Client: A tryptophan lies among the aliphatic and charged side chains of this site on the toxin FitB. My starting design is a 94-residue minibinder.

Target: MRYLLDTCVLSELVKKHPDPRVVTWVDERESVGFLSVLTLGDLQKGVAKLIDGDRRAMLQDWIDVDLRARFVGRILPVNEHIASAWGSIRCC

Binder: PPPGDRRLQEEAKAILREEVRKAKELLEMVREAKERGASSEEVRRMFREFHIFSVMFFRIIAEIEREVGISEEIEELMREVRRLILEILRTILQ

Predicted structure:
Amino acid sequence: MRYLLDTCVLSELVKKHPDPRVVTWVDERESVGFLSVLTLGDLQKGVAKLIDGDRRAMLQDWIDVDLRARFVGRILPVNEHIASAWGSIRCC
Amino acid sequence: PPPGDRRLQEEAKAILREEVRKAKELLEMVREAKERGASSEEVRRMFREFHIFSVMFFRIIAEIEREVGISEEIEELMREVRRLILEILRTILQ
């Protein structure tokens, strides 16, 4: 089964004290987890609102580089033909 | 696919065990730096090191998957490094 990871799940992973249930859920399923380009855009918009300049810059780089490397081959374009029949998870 | 050449499986495991060791060492360095109140410049330097490690790791496992395949032991090692990478990042961001 394949899972589409949303903004809430991904943002939880970088919190100081993430919900351990979310961390465990992702750990067990990351290899079959996918992102959409809309999810990446939502994360970027949230990061742009951060006041702390160092934290903002690091999280921006994390989204632009680390997440893309982590999910290489598993980032879905905005195309409904590709997104059909995918499982989803609830935002925490 | 079935396990590949036994030699290739053992080489892949050795590479991944070294990645685990490197990740644990980096996590320890970051924790110690944060405990002593690392400066913004030091935190940014640690993030760049994390960045390089993370990108290189995901390239390494893509190559292992392509050339060797993923056995249960290889998958467990990969999962361990993925967990460590997130912990390093969370620690830097604290």

Consultant: Every structure and binding effect we discuss is computed, not measured. That tryptophan, target Trp62, meets binder Leu89, and the binder's second and third helices supply most of the interface. Each round applies replacements to the incumbent, the best binder so far.

Client: Is Arg83 to Ala with Leu93 to Met worth synthesizing for tighter binding?

Consultant: No, it is predicted to bind far worse. In the third helix, Arg83 forms a salt bridge with target Asp27, while Leu93 rests against target Arg55, Met58 and Leu59. Alanine cannot keep that bridge, but the variant has no reliable placement, and either replacement could be responsible.

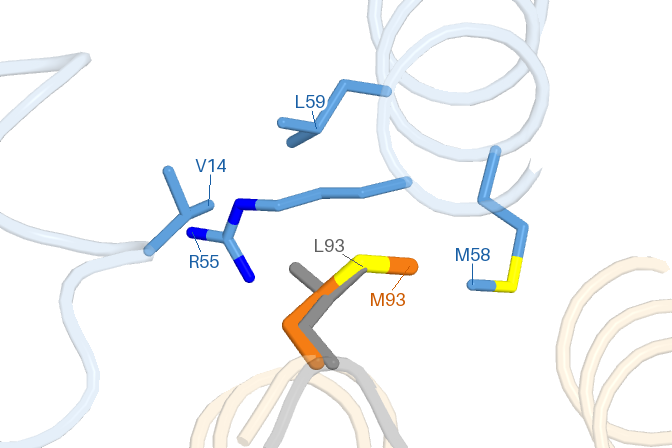
Leu93 to Met, overlaid on the earlier pose, with the old side chain gray, the new one orange, and target Val14, Arg55, Met58 and Leu59 blue. Dashes in these pictures mark polar contacts in a single prediction; the discussion ignores those that don't recur across predictions.

Client: Could Phe50 to Arg with Phe58 to Leu weaken the interaction?

Consultant: Yes, the prediction is much weaker binding. Both rings project from the second helix, Phe50 toward target Asp66 and Phe58 toward target Ala69 and Arg70. Losing their broad surfaces may be why no convincing complex emerges.

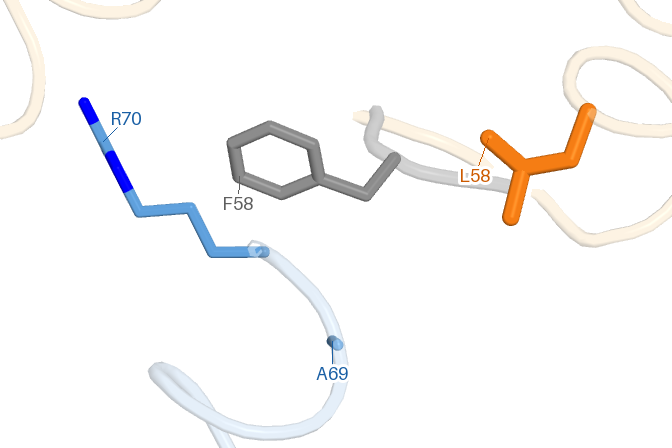
Phe58 to Leu, superimposed on the earlier pose beside target Ala69 and Arg70.

Client: Is binding worse or better with Ser40 to Arg?

Consultant: Far worse, as modelled. This second-helix serine hydrogen-bonds to target Asp54. Arginine might seem a natural partner for an acid, but perhaps it is too long for the space. The variant's placement is too uncertain to tell.

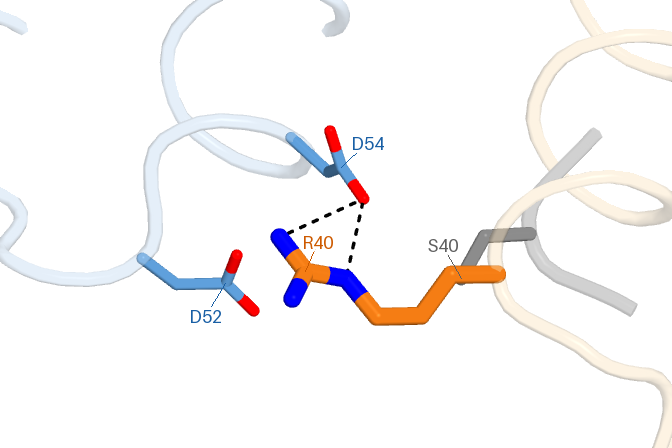
Ser40 to Arg, with target Asp52 and Asp54.

Client: Does Phe58 to Tyr with Ile85 to Trp reduce affinity?

Consultant: Yes, predicted affinity falls sharply. Phe58 lies against target Ala69 and Arg70, and Ile85, in the third helix, only grazes that arginine. Enlarging both could crowd it, though there is no dependable bound structure to confirm this.

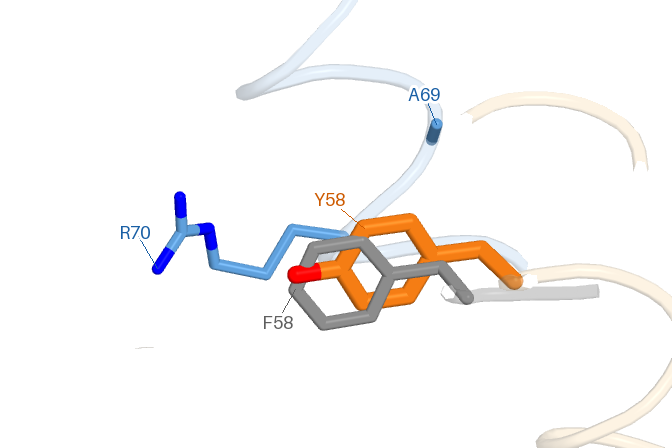
Phe58 to Tyr, with target Ala69 and Arg70.

Client: With Phe58 to Leu, Arg90 to Phe and Leu93 to Phe, would binding suffer?

Consultant: Yes, it is expected to suffer badly, with no clear way to dock. Binder Arg90 hydrogen-bonds to the backbone of target Leu13 and lies along target Val14, Lys15 and Pro18. A phenyl ring cannot donate that bond, although altered packing at the other two positions may also matter.

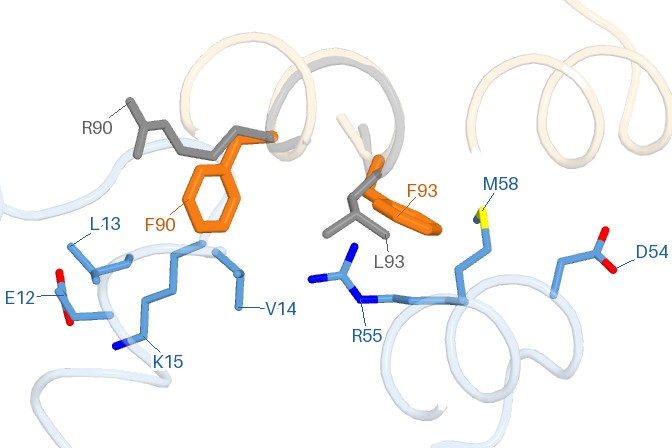
Arg90 to Phe and Leu93 to Phe, overlaid on the earlier pose near target Leu13, Val14, Lys15, Arg55 and Met58.

Client: Say whether Glu65 to Lys raises binding.

Consultant: It does in the prediction, and this becomes the incumbent. The second-helix glutamate has no stable target partner, and the lysine sits near target Arg74, a like charge, which hardly explains a gain. Elsewhere, binder Arg82 acquires a salt bridge to target Glu30, so the benefit may be indirect.

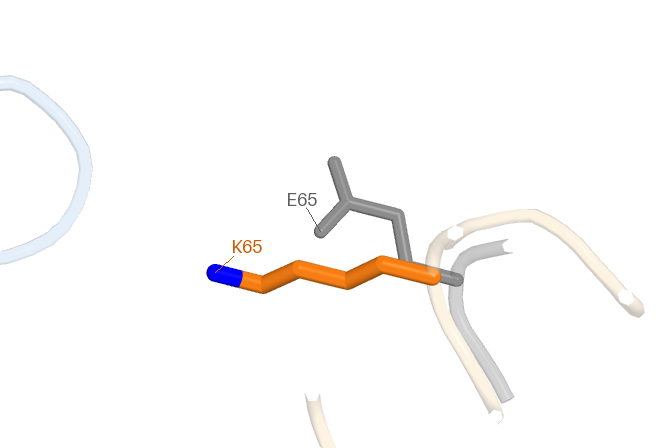
Glu65 to Lys, with no target residue near enough to draw.

Client: Is a variant with Ile85 to Phe, Leu93 to Met and Gln94 to Asp worth making?

Consultant: No, its computed binding is far worse. In the incumbent, Ile85 skims target Arg70, Leu93 covers target Met58 and Leu59, and the terminal Gln94 touches target Lys16. The variant finds no settled position, so the cause stays unresolved.

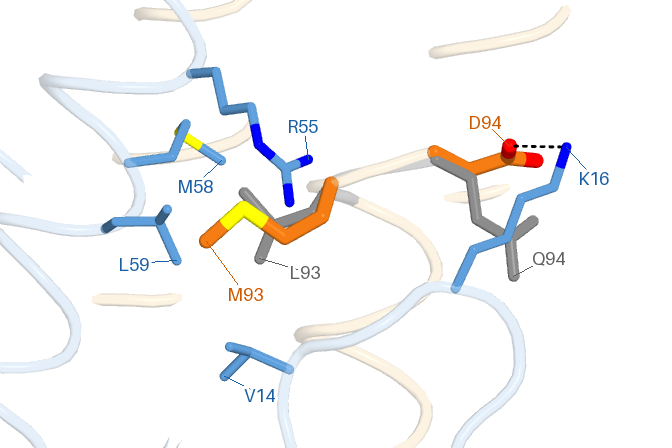
Leu93 to Met and Gln94 to Asp, with target Val14, Lys16, Arg55, Met58 and Leu59.

Client: Could Phe47 to Glu, Phe50 to Gly and Val55 to Ile weaken the interaction?

Consultant: Yes, severely, according to the prediction. Phe47 leans on target Met58 and Asp61, while Phe50 brushes target Asp66 and Val55 brushes target Val65 and Ala69. No trustworthy complex results. Plausibly, glutamate repels Asp61 and glycine loosens the second helix.

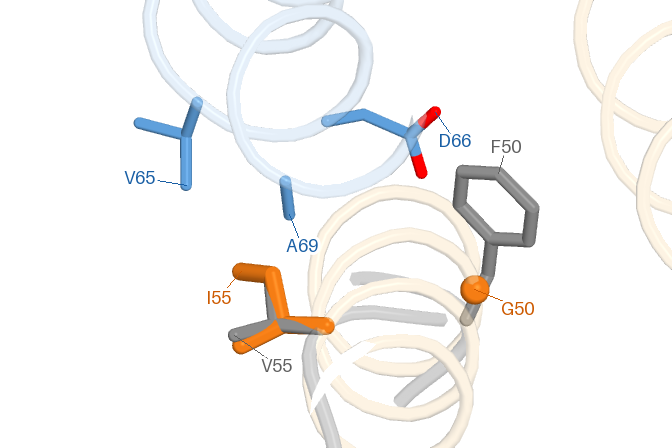
Val55 to Ile and Phe50 to Gly, set onto the earlier pose beside target Val65, Asp66 and Ala69.

Client: Is binding worse or better with Phe58 to Asp, Arg82 to Pro and Arg83 to Lys?

Consultant: Much worse, as computed. Binder Arg82 and Arg83 pair with target Glu30 and Asp27, respectively. The new contacts are uncertain, but proline removes a charge and may distort the third helix, while aspartate gives up the ring against target Ala69.

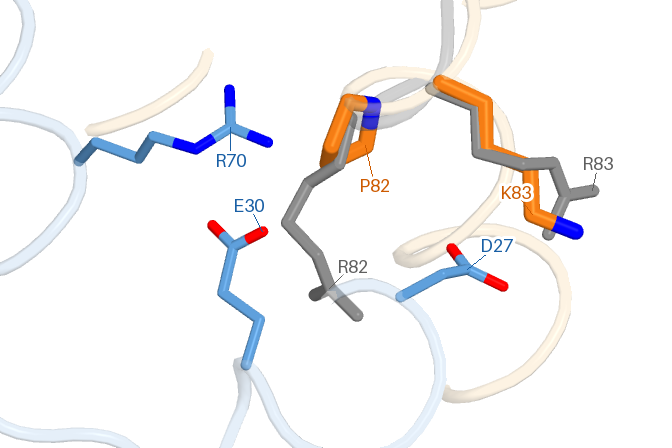
Arg82 to Pro and Arg83 to Lys, overlaid on the earlier pose with target Asp27, Glu30 and Arg70.

Client: Does Phe58 to Tyr alone reduce affinity?

Consultant: Yes, predicted affinity decreases. Tyrosine keeps the packing against target Ala69 and Arg70 and adds a hydrogen bond to that arginine, which binder Arg82 now also leans on. These contacts don't explain the loss, though a hydroxyl can cost more to strip of water than its bond repays.

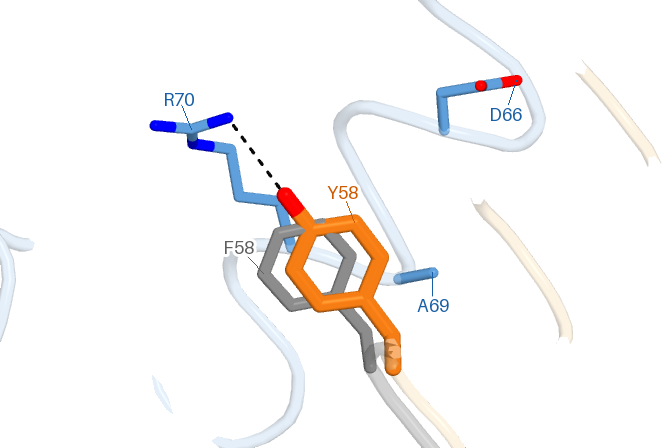
Phe58 to Tyr, with target Asp66, Ala69 and Arg70.

Client: If Phe58 to Lys were made, would binding suffer?

Consultant: Yes, modelled binding drops steeply, and no credible docking remains. A flexible cation replaces the ring beside target Ala69 and Arg70, probably sacrificing packing while adding repulsion.

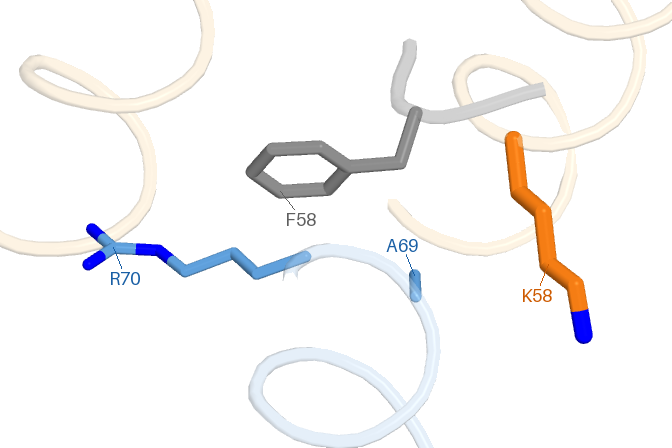
Phe58 to Lys, with target Ala69 and Arg70.

Client: Say whether Leu93 to Val raises binding.

Consultant: It doesn't; predicted binding is about level, so leucine stays. Valine still reaches target Met58 and Leu59 and keeps the backbone hydrogen bond to target Arg55, though not the packing there. Binder Gln94 gains a hydrogen bond to the backbone of target Val14, while binder Arg82 loses packing against target Glu30. These shifts may cancel.

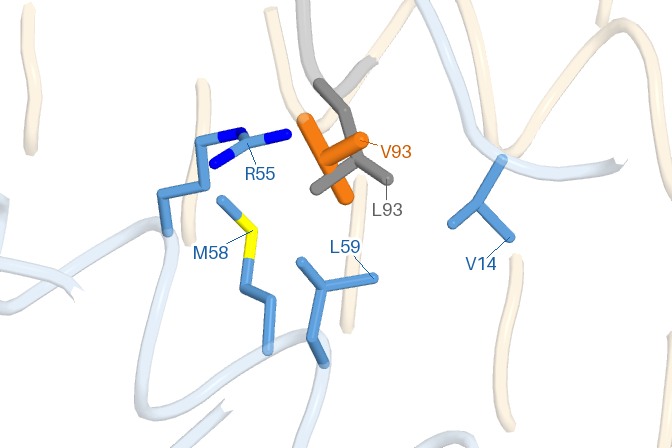
Leu93 to Val, with target Val14, Arg55, Met58 and Leu59.

Client: Is Ser54 to Lys with Phe58 to Tyr worth synthesizing?

Consultant: Likely yes: it is predicted to bind better and becomes the incumbent. In the second helix, serine's hydrogen bond to target Asp66 gives way to lysine's salt bridges with target Asp61 and Asp66. Tyr58 spreads across target Val65, Asp66, Ala69 and Arg70, hydrogen-bonding to Asp66. Binder His51 gains a hydrogen bond to Asp61 but leaves Val65, and binder Val43 leaves target Met58. Since tyrosine alone fares worse, lysine appears to make the difference, although it is never tried by itself.

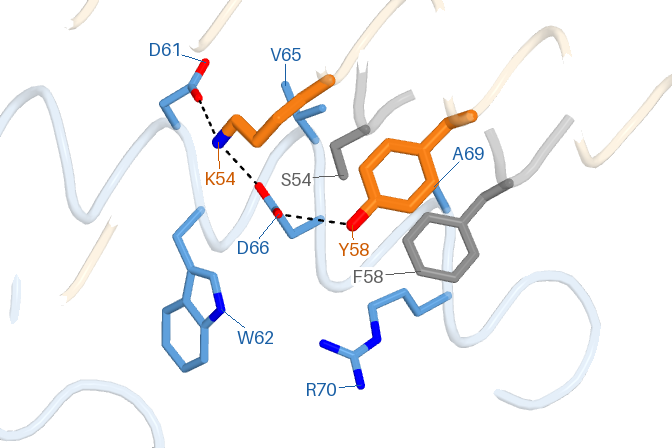
Phe58 to Tyr and Ser54 to Lys, with target Asp61, Trp62, Val65, Asp66, Ala69 and Arg70.

Client: Could Arg48 to Ala weaken the interaction?

Consultant: Unlikely; it is expected to stay similar. Neither side chain at this second-helix position holds a lasting target contact, and the incumbent keeps its arginine.

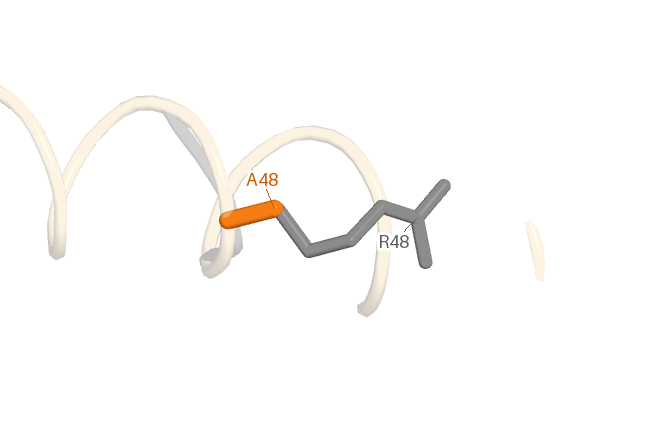
Arg48 to Ala, with no target residue within drawing range.

Client: Is binding worse or better with Tyr58 to Asp and Leu86 to Tyr?

Consultant: Far worse in the prediction, with no well-defined complex. Aspartate would strip away the ring and put an acid near target Asp66. Leu86, in the third helix, nestles against target Leu13, where tyrosine may be too bulky.

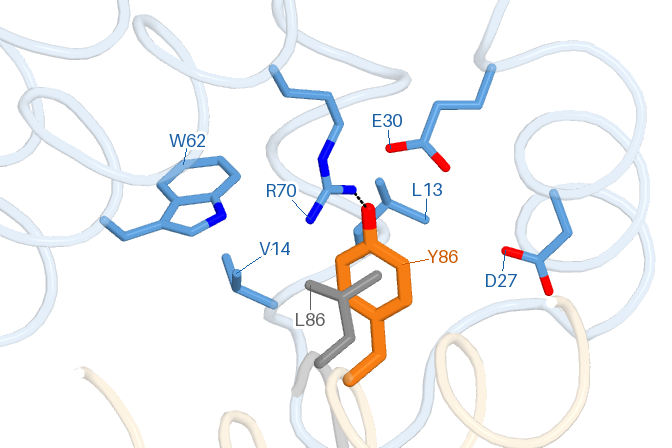
Leu86 to Tyr, with target Leu13, Val14, Asp27, Glu30, Trp62 and Arg70.

Client: Do Glu63 to Arg, Glu76 to Arg and Ile92 to Leu reduce affinity?

Consultant: No, computed affinity increases, and all three carry forward. Binder positions 63 and 76, in the second and third helices, make no persistent target contact before or after, and residue 92 touches target Met58 either way. Contacts leave the gain unexplained, though extra positive charge may suit the site's acids.

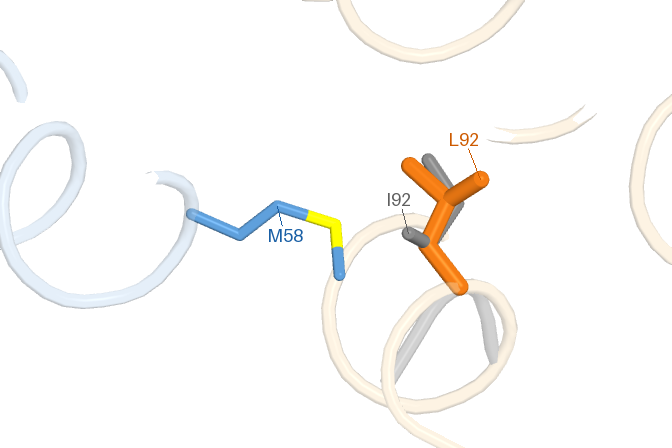
Ile92 to Leu, with target Met58.

Client: Which design is best overall?

Consultant: That incumbent, predicted to bind far better than the start. It carries Ser54 to Lys, Phe58 to Tyr, Glu63 to Arg, Glu65 to Lys, Glu76 to Arg and Ile92 to Leu.

Sequence: PPPGDRRLQEEAKAILREEVRKAKELLEMVREAKERGASSEEVRRMFREFHIFKVMFYRIIARIKREVGISEEIERLMREVRRLILEILRTLLQ

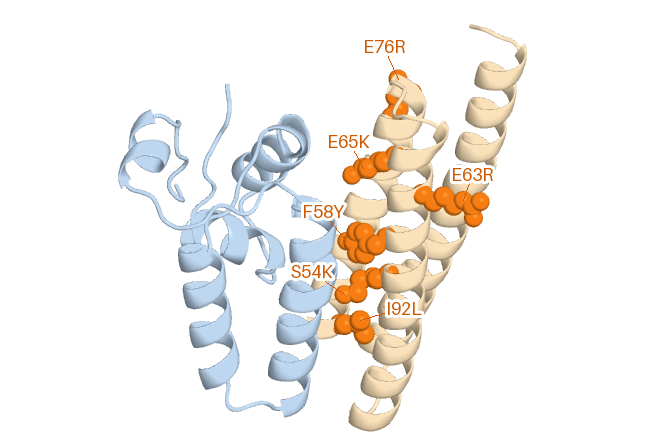
The whole final complex, with the target pale blue, the binder pale orange and the changed side chains as orange spheres.

Client: What does this target want from a binder?

Consultant: The predictions favor positive side chains facing its acids: binder Arg44 at target Asp54, Lys54 at Asp61 and Asp66, Arg79 and Arg83 at Asp27, and Arg82 at Glu30. They also favor nonpolar packing, with binder Phe47 and leucines 86, 89, 92 and 93 covering target Leu13, Met58, Leu59 and Trp62, although valine serves at 93. Binder Arg90 supplies a hydrogen bond to the target's backbone, and position 58 seems to need an aromatic ring, with tyrosine favored only alongside Lys54.

They argue against lysine at binder position 58 and arginine at 40. More tentatively, since these come only in combinations, avoid acids in place of interface rings, bulky aromatics along the third helix's binding face, and glycine or proline within the helices.